# A nanobody at a polar strand-and-helix site on a primosome component

A flat, polar protein surface poses an awkward problem for a binder. Backbone groups and amide side chains at such a site already hydrogen-bond to water, so a binder that covers them must offer replacements, while acidic residues nearby make charge matter as well as shape. The target here was a primosome component from Magnetobacterium, possibly a single domain of it, and the binder was a nanobody. The structures and the verdicts below were all computed; no affinity was measured.

Target sequence: MDDLERLAWEMPPVYHRVFYWLRQNMTREEKLVPVNRGVGVWLTSCMLLTSYDTIARGVSYYERGIEHVPSKKTIGSVLSWLQRNGVINYVSNSSGTTITVHVSDTVET

Starting nanobody: EVQLVESGGGLVQAGGSLRLSCAASGFTVSSYTMYWYRQAPGKEREWVAAITVYGRTRYADSVKGRFTISRDNSKNTVYLQMNSLKPEDTAVYYCNVNIEDPDGRSEAYWGQGTQVTVSS

The two are predicted to dock like this:
């Protein structure tokens, strides 16, 4: 690993929080996720369907009792950076944001 | 406009090799992370390999050590060298790029795919 783990250390704090959140929330197996009445998105393992707002709220933190929620623009920058570095691939449209996480850190051999 | 055209697929015996090509136009391959995916009949499309803007490569566990992604910036082309092929590698192989706009949104672009069939 190691390149991925090393890259995680190079991330700014918000980027690292988003990356951790994605790994925590991605699927572990195939499933169908409904998005609208009569419409579903099929996800395989290491995928998630989310939104910029959901990610932002999921990675918020408190400092001196004040909640800090990253902007949607910040979330977009993070996803772009992760994609450029080969960590994820994502599509963002009116139905939401579908993210594939390219995880291989379980391979020690 | 963005266009990806895969080629190099075919029928090969198990243990054989093939080299796939993805000719790109409408963007510069070195400016974006490029991907190979594949889809076998009755299965969902799965990630195979990536080459980053920095030239680093990443692979799915099922192909590590057998497949190599590379690019030739002078030809604006990405390659997938596939060695030690197995029947399980039989699939349509797709080249992909996802291009972000300034707002961080991303659109996926796919080629038409090239069929790889590995006979036992």
């Amino acid at each position: 690993m190691d390149d991925l783990e090393r890259l995680a250390w190079e991330m700014p704090p918000v980027y690292h929080r988003v990356f951790y959140w994605l790994r925590q929330n991605m699927t572990r197996e195939e499933k169908l996720v409904p998005v609208n009445r009569g419409v579903g998105v099929w996800l395989t393992s290491c995928m998630l369907l989310t939104s910029y707002d959901t990610i932002a709220r999921g990675v918020s933190y408190y400092e001196r009792g004040i909640e800090h929620v990253p902007s949607k623009k910040t979330i977009g920058s993070v996803l772009s950076w992760l994609q450029r570095n080969g960590v994820i691939n994502y599509v963002s449209n009116s139905s939401g944001t579908t993210i594939t996480v390219h995880v291989s850190d379980t391979v020690e051999t | 406009e963005v266009q990806l055209v895969e080629s190099g697929g075919g029928l090969v015996q198990a243990g054989g090799s093939l080299r796939l090509s993805c000719a790109a136009s409408g963007f510069t391959v070195s400016s974006y992370t490029m991907y190979w995916y594949r889809q076998a009949p009755g299965k969902e499309r799965e990630w195979v390999a990536a080459i980053t803007v920095y030239g680093r490569t990443r692979y799915a566990d099922s192909v590590k050590g057998r497949f190599t992604i590379s690019r030739d910036n002078s030809k604006n082309t990405v390659y997938l060298q596939m060695n030690s092929l197995k029947p399980e590698d039989t699939a349509v192989y797709y080249c992909n790029v996802n291009i972000e706009d300034p707002d961080g949104r991303s659109e996926a672009y796919w080629g038409q795919g090239t069929q790889v069939t590995v006979s036992s």

Residues are numbered sequentially along each chain, so the nanobody positions do not follow an antibody numbering scheme. The site combined the end of a target helix (Q83, R84, N85), the loop after it (G86, V87), a strand (N89 to S92), H102 on another strand, and a tail containing S104, D105, T106 and E108. In the starting model, CDR3 lay along the N89 to S92 strand, while CDR1 and CDR2 covered the helix end and H102. Each trial altered the template, meaning the best design so far.

## CDR1 and CDR3 opposite N89

Trial 1 combined Y35K in CDR1 with Y59R in CDR2. The pair was predicted to be beneficial and became the template. The binder's Y35 side chain had hydrogen-bonded to the backbone of the target's Q83 and I88 and packed against N89 and H102. K35 instead hydrogen-bonded to N89 and kept its packing on H102. Position 59 moved from a marginal contact with S104 to an equally marginal one with D3. Lysine's polar end probably suits the N89 amide, but the two mutations were not separated.

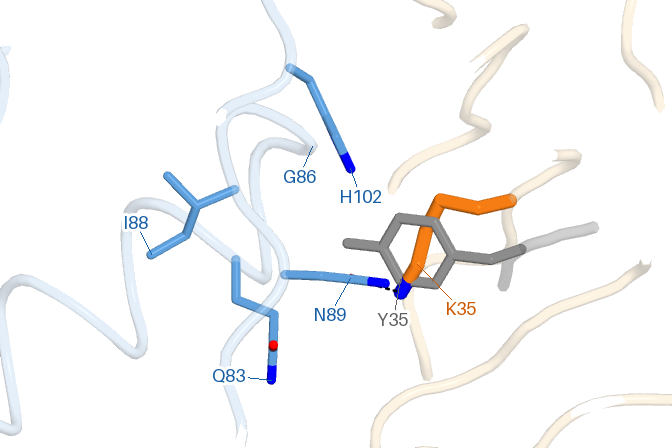
Close-up of Y35K, with the old side chain in gray, the new one in orange and the target's Q83, G86, I88, N89 and H102 in blue. In every panel, a dashed line is a polar contact in that particular model; the text counts only contacts that most of the models share.

Trial 2 made the single mutation N96D in CDR3. It was predicted to be strongly deleterious, and the template stood. N96 had hydrogen-bonded to the target's N89; D96 lost that bond and hardly met the residue, although the binder's K35 now packed there. The likely reason is that a charged carboxylate is a poor substitute for a neutral amide facing another amide.

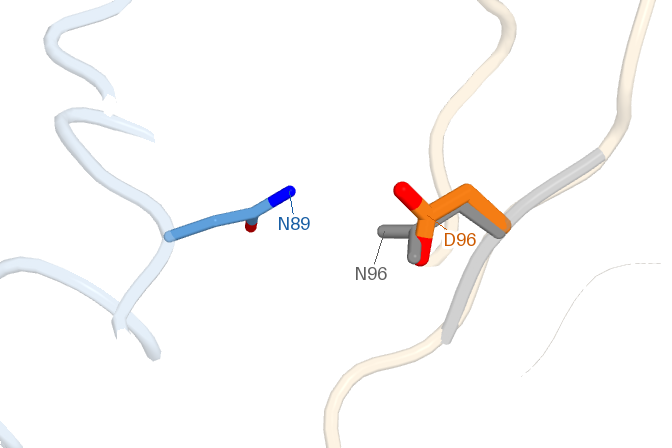
Close-up of N96D with the target's N89.

## CDR3 along S80, Y90 and S92

Trial 3 paired T57A in CDR2 with R105D in CDR3. The outcome was neutral in silico, and the template was kept. Residue 57 stayed at the margin of the target's D3, and residue 105 packed against S92 before and after. The unchanged contacts fit the flat result, and suggest that arginine's charge mattered little at 105, though two small opposing effects could also have cancelled.

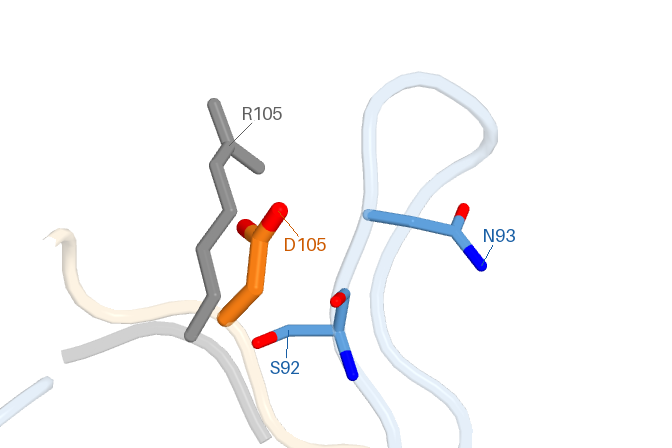
Close-up of R105D with the target's S92 and N93.

Trial 4 tested E100M, also in CDR3. This mutation underperformed the template in silico by a wide margin and was not carried forward. E100 had hydrogen-bonded to the target's S80 and Q83 while packing on S80 and Y90. M100 kept only the packing on S80. Methionine's nonpolar side chain presumably could not replace those hydrogen bonds.

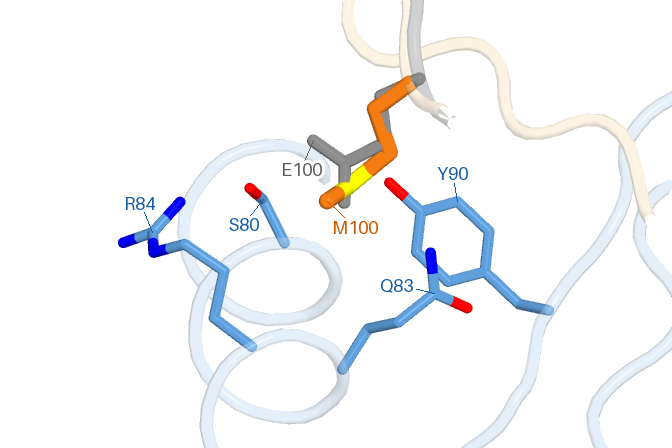
Close-up of E100M with the target's S80, Q83, R84 and Y90.

Trial 5 placed a proline farther along the same loop, S106P. It was predicted to be strongly deleterious, leaving the template as it was. The S106 side chain had hydrogen-bonded to the target's Q83 and to the backbone of Y90, against which it also packed, and its backbone had paired with that of S92. P106 could not be placed reliably in the model. Proline has no hydroxyl and no backbone N–H, which probably cost the loop much of this network.

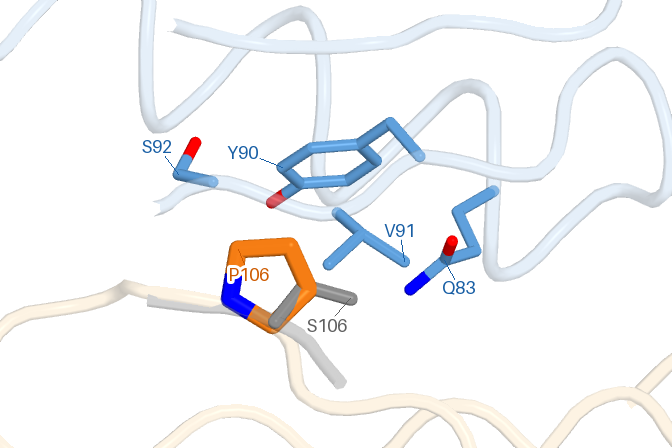
Close-up of S106P with the target's Q83, Y90, V91 and S92.

## CDR2 between the acidic residues and N85

Trial 6 joined R56H in CDR2 to E107M in CDR3. Together they were predicted to be neutral, and the template did not change. R56 had formed a salt bridge with the target's E10, which H56 did not replace; E107 had only grazed V91, and M107 held no lasting contact. The contacts do not explain why losing a salt bridge carried no predicted cost.

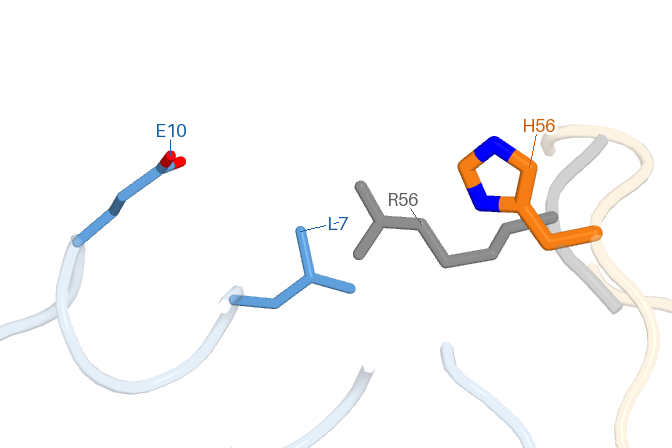
Close-up of R56H with the target's L7 and E10.

Trial 7 changed one CDR2 residue, T52V. It outperformed the template in silico and replaced it. Both side chains packed on the target's N85. Valine is close to threonine in size but less polar, so it may simply be the better packing partner. Other contacts shifted too: the binder's R58 and R59 gained salt bridges with D2 and E108, and D61 gained a hydrogen bond to T106, while T33 lost its bond to the backbone of Q83.

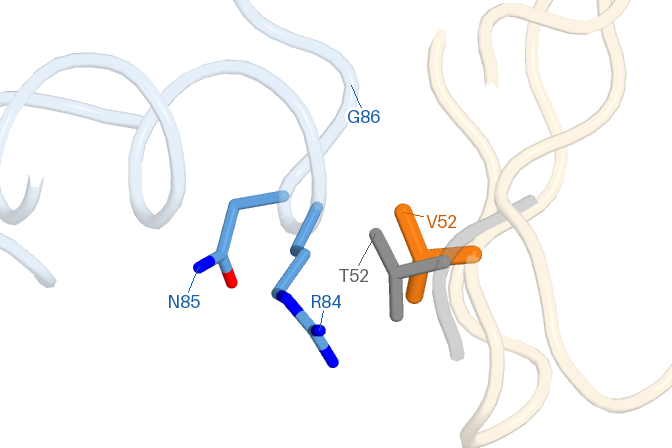
Close-up of T52V with the target's R84, N85 and G86.

Trial 8 combined R59T in CDR2 with S106E in CDR3. The double mutant was predicted to be strongly deleterious and was set aside. R59 had hydrogen-bonded through its backbone to the target's S104 and formed a salt bridge with E108; S106 had held its network with Q83, Y90 and S92. Neither replacement had a reliable modelled position. Threonine cannot supply arginine's charge, and glutamate is larger than serine and negatively charged, but the trial cannot divide the loss between them.

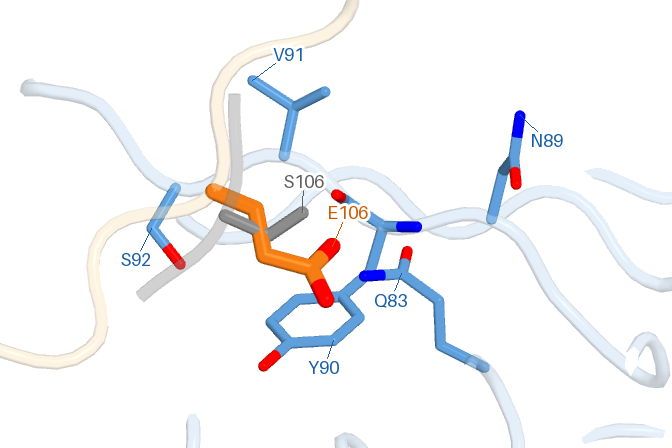
Close-up of S106E, laid onto the earlier design's pose, with the target's Q83, N89, Y90, V91 and S92.

## CDR1 and CDR2 around R84

Trial 9 made V53P in CDR2. The prediction was neutral, so the template remained. V53 had no lasting contact with the target, and P53 only brushed R84. With so little gained or lost, a flat result is unsurprising.

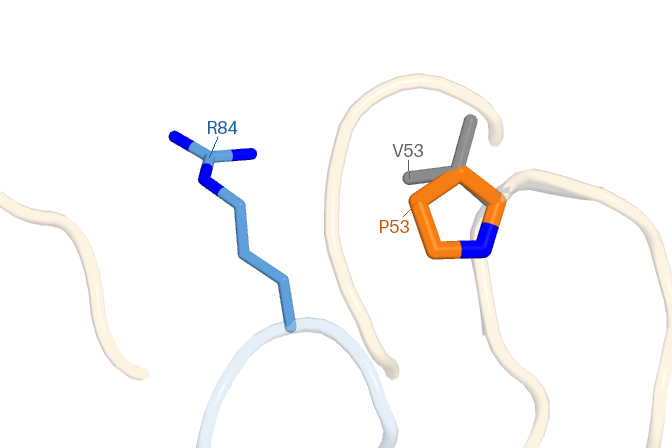
Close-up of V53P with the target's R84.

Trial 10 changed two CDR1 positions, T33H and K35Y, the second restoring the starting residue. The pair was predicted to be strongly deleterious, and the template held. The T33 side chain had hydrogen-bonded to the backbone of the target's R84, and K35 had hydrogen-bonded to N89 while packing on H102. The model placed neither new side chain with confidence. Histidine's greater bulk may have disturbed the site, but the share owed to each mutation is unknown.

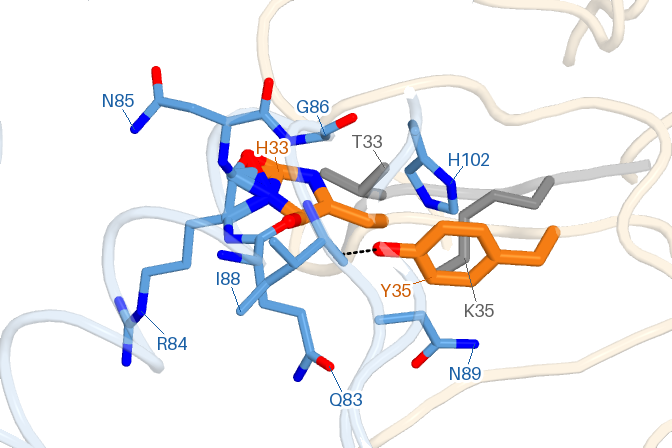
Close-up of T33H and K35Y with the target's Q83, R84, N85, G86, I88, N89 and H102.

Trial 11 brought V53P back, this time with Y32N in CDR1. The combination was predicted to be beneficial and became the template. P53 now packed on the target's R84, whereas the binder's E100 lost a salt bridge to that same residue. Residue 32 had no lasting contact either before or after. Since V53P alone had been neutral, the gain depended on Y32N or on the pairing, and the contacts do not show how.

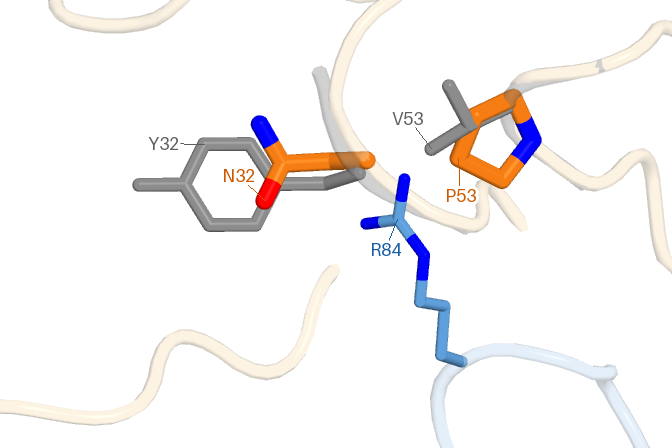
Close-up of V53P and Y32N with the target's R84.

## CDR2 at the G86 loop, CDR3 at the N89 to S92 strand

Trial 12 combined N96T and S106R, both in CDR3. It was predicted to be strongly deleterious and left the template in place. N96 had been hydrogen-bonded to the target's N89, and S106 to Q83, Y90 and S92; neither new residue was placed reliably. Threonine lacks the amide, and arginine is far bulkier than serine. The pair cannot be untangled, though other single mutations at each position had also done badly.

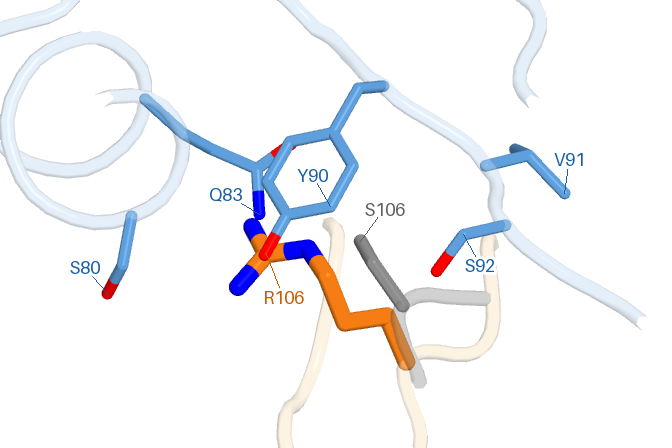
Close-up of S106R, laid onto the earlier design's pose, with the target's S80, Q83, Y90, V91 and S92.

Trial 13 introduced R58Y in CDR2 and A108P in CDR3. This pair also underperformed the template in silico by a large margin and was dropped. The R58 side chain had hydrogen-bonded to the backbone of the target's G86 and H102 and packed on G86 and V87, while A108 had merely skirted V91. Neither replacement settled in a dependable position. Tyrosine lacks arginine's positive charge, which may have counted here, but A108P clouds the reading.

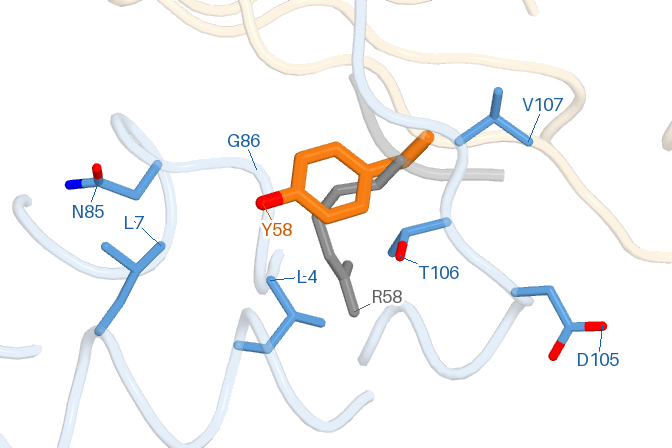
Close-up of R58Y with the target's L4, L7, N85, G86, D105, T106 and V107.

Trial 14 tested position 58 by itself, with R58F. The mutation was predicted to be strongly deleterious, and the template survived. The same arginine contacts with G86, H102 and V87 were at stake, and F58 had no reliable placement. Phenylalanine has no polar group with which to replace the hydrogen bonds, a plausible source of the loss.

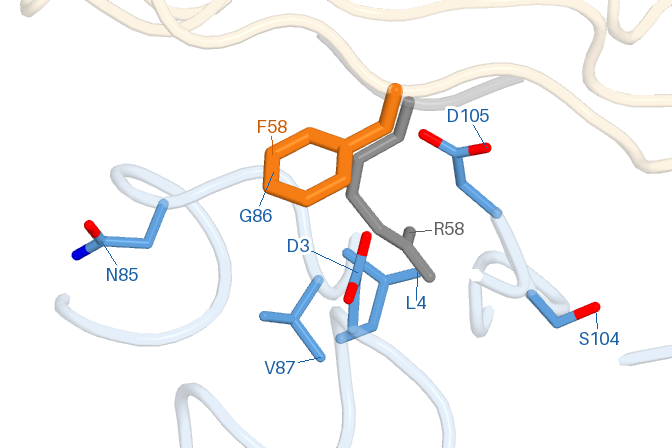
Close-up of R58F with the target's D3, L4, N85, G86, V87, S104 and D105.

Trial 15 paired R58L with S106T. Its predicted effect was strongly deleterious, so nothing was carried forward. L58 packed on the target's L4 and G86 but formed no hydrogen bonds. The binder's new T106 still hydrogen-bonded to the backbone of Y90 and S92, yet lost Q83. The binder's D61 and K64 also lost hydrogen bonds, to the target's own T106 and to S104. Leucine's nonpolar chain probably could not stand in for arginine; the threonine's effect remains unresolved.

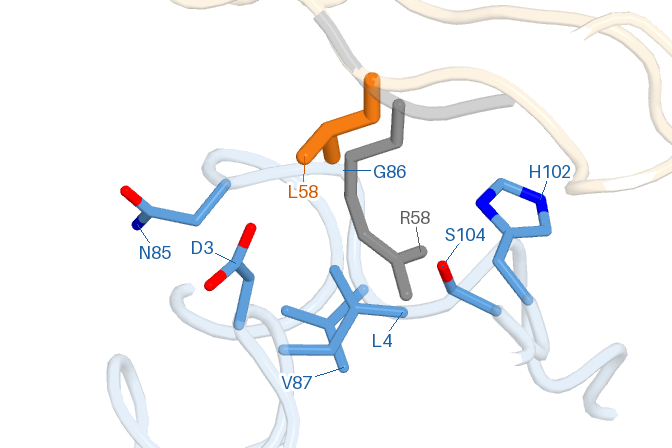
Close-up of R58L with the target's D3, L4, N85, G86, V87, H102 and S104.

Trial 16 made N98L in CDR3. Alone, it was predicted to be strongly deleterious, and the template was retained. The N98 side chain had hydrogen-bonded to the target's Q83 and N89 and to the backbone of Y90, also packing on the first two. L98 could not be positioned with confidence. Leucine offers no polar group for this cluster, which probably explains much of the loss.

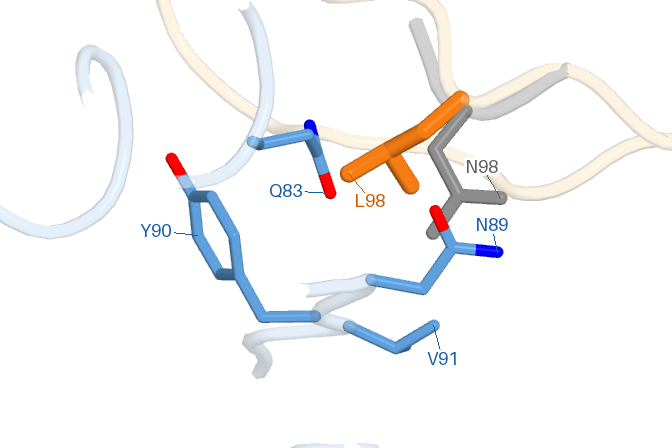
Close-up of N98L, laid onto the earlier design's pose, with the target's Q83, N89, Y90 and V91.

Trial 17 combined R58N with R105S in CDR3. The result was again predicted to be strongly deleterious, and the template stayed. R58 had held G86, V87 and H102, whereas R105 had only skimmed S92; the model gave neither new residue a firm place. Asparagine is polar but shorter than arginine and uncharged, so it may not have met the same partners. R105S was not tested separately.

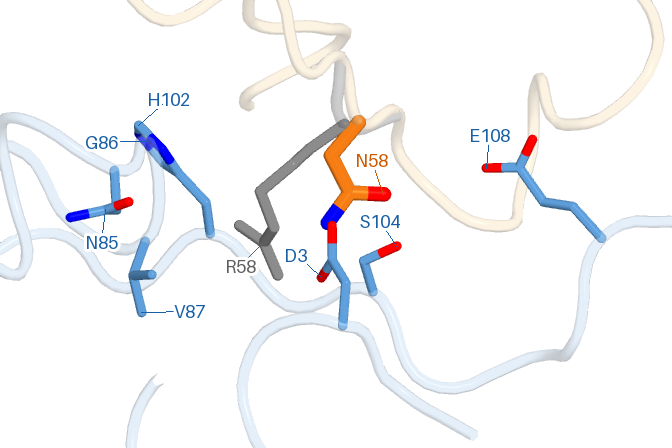
Close-up of R58N, laid onto the earlier design's pose, with the target's D3, N85, G86, V87, H102, S104 and E108.

## The final interface

The best design was the template set in trial 11. It carried Y32N, Y35K, T52V, V53P and Y59R, and was predicted to be far better than the starting nanobody, with a confidently modelled interface.

Final nanobody: EVQLVESGGGLVQAGGSLRLSCAASGFTVSSNTMKWYRQAPGKEREWVAAIVPYGRTRRADSVKGRFTISRDNSKNTVYLQMNSLKPEDTAVYYCNVNIEDPDGRSEAYWGQGTQVTVSS

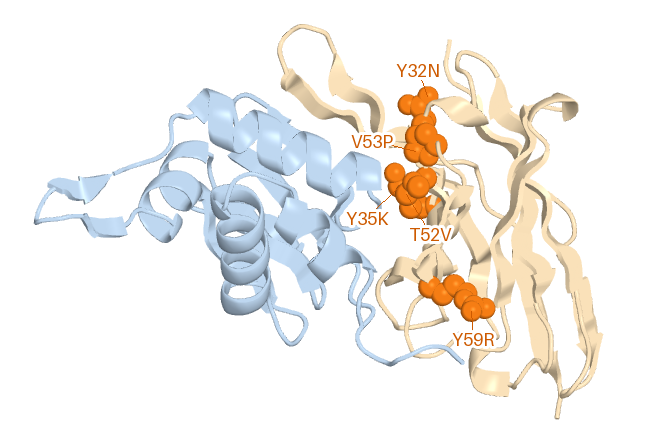
The whole final complex, with the target in pale blue, the binder in pale orange and the side chains that differ from the start as orange spheres.

## What this target wants from a binder

The predictions favored a polar CDR3 matched closely to the target's Q83 and its N89 to S92 strand. Asparagine at 96 and 98 and glutamate at 100 each supplied hydrogen bonds, and the single replacements N96D, N98L and E100M were all heavily penalized. Position 106 favored a small hydroxyl side chain: proline failed alone, glutamate and arginine failed in pairs, and threonine was never judged by itself.

In CDR2, arginine at 58 was the clearest requirement. Phenylalanine failed alone, and tyrosine, leucine and asparagine failed in company, so neither an aromatic ring, nor greasy bulk, nor a short amide appeared to suffice beside G86 and H102. Valine at 52 was favored against N85. Lysine at 35 and arginine at 59 suited a site with an exposed amide and several acids, but their separate contributions remain open, as do those of N32 and P53.

Positions 56, 57, 105 and 107 looked more forgiving, though only in the pairs tried. For a new binder here, the predictions favor keeping the hydrogen-bonding residues of CDR3 and R58 intact, and looking for gains in CDR1 and the rest of CDR2.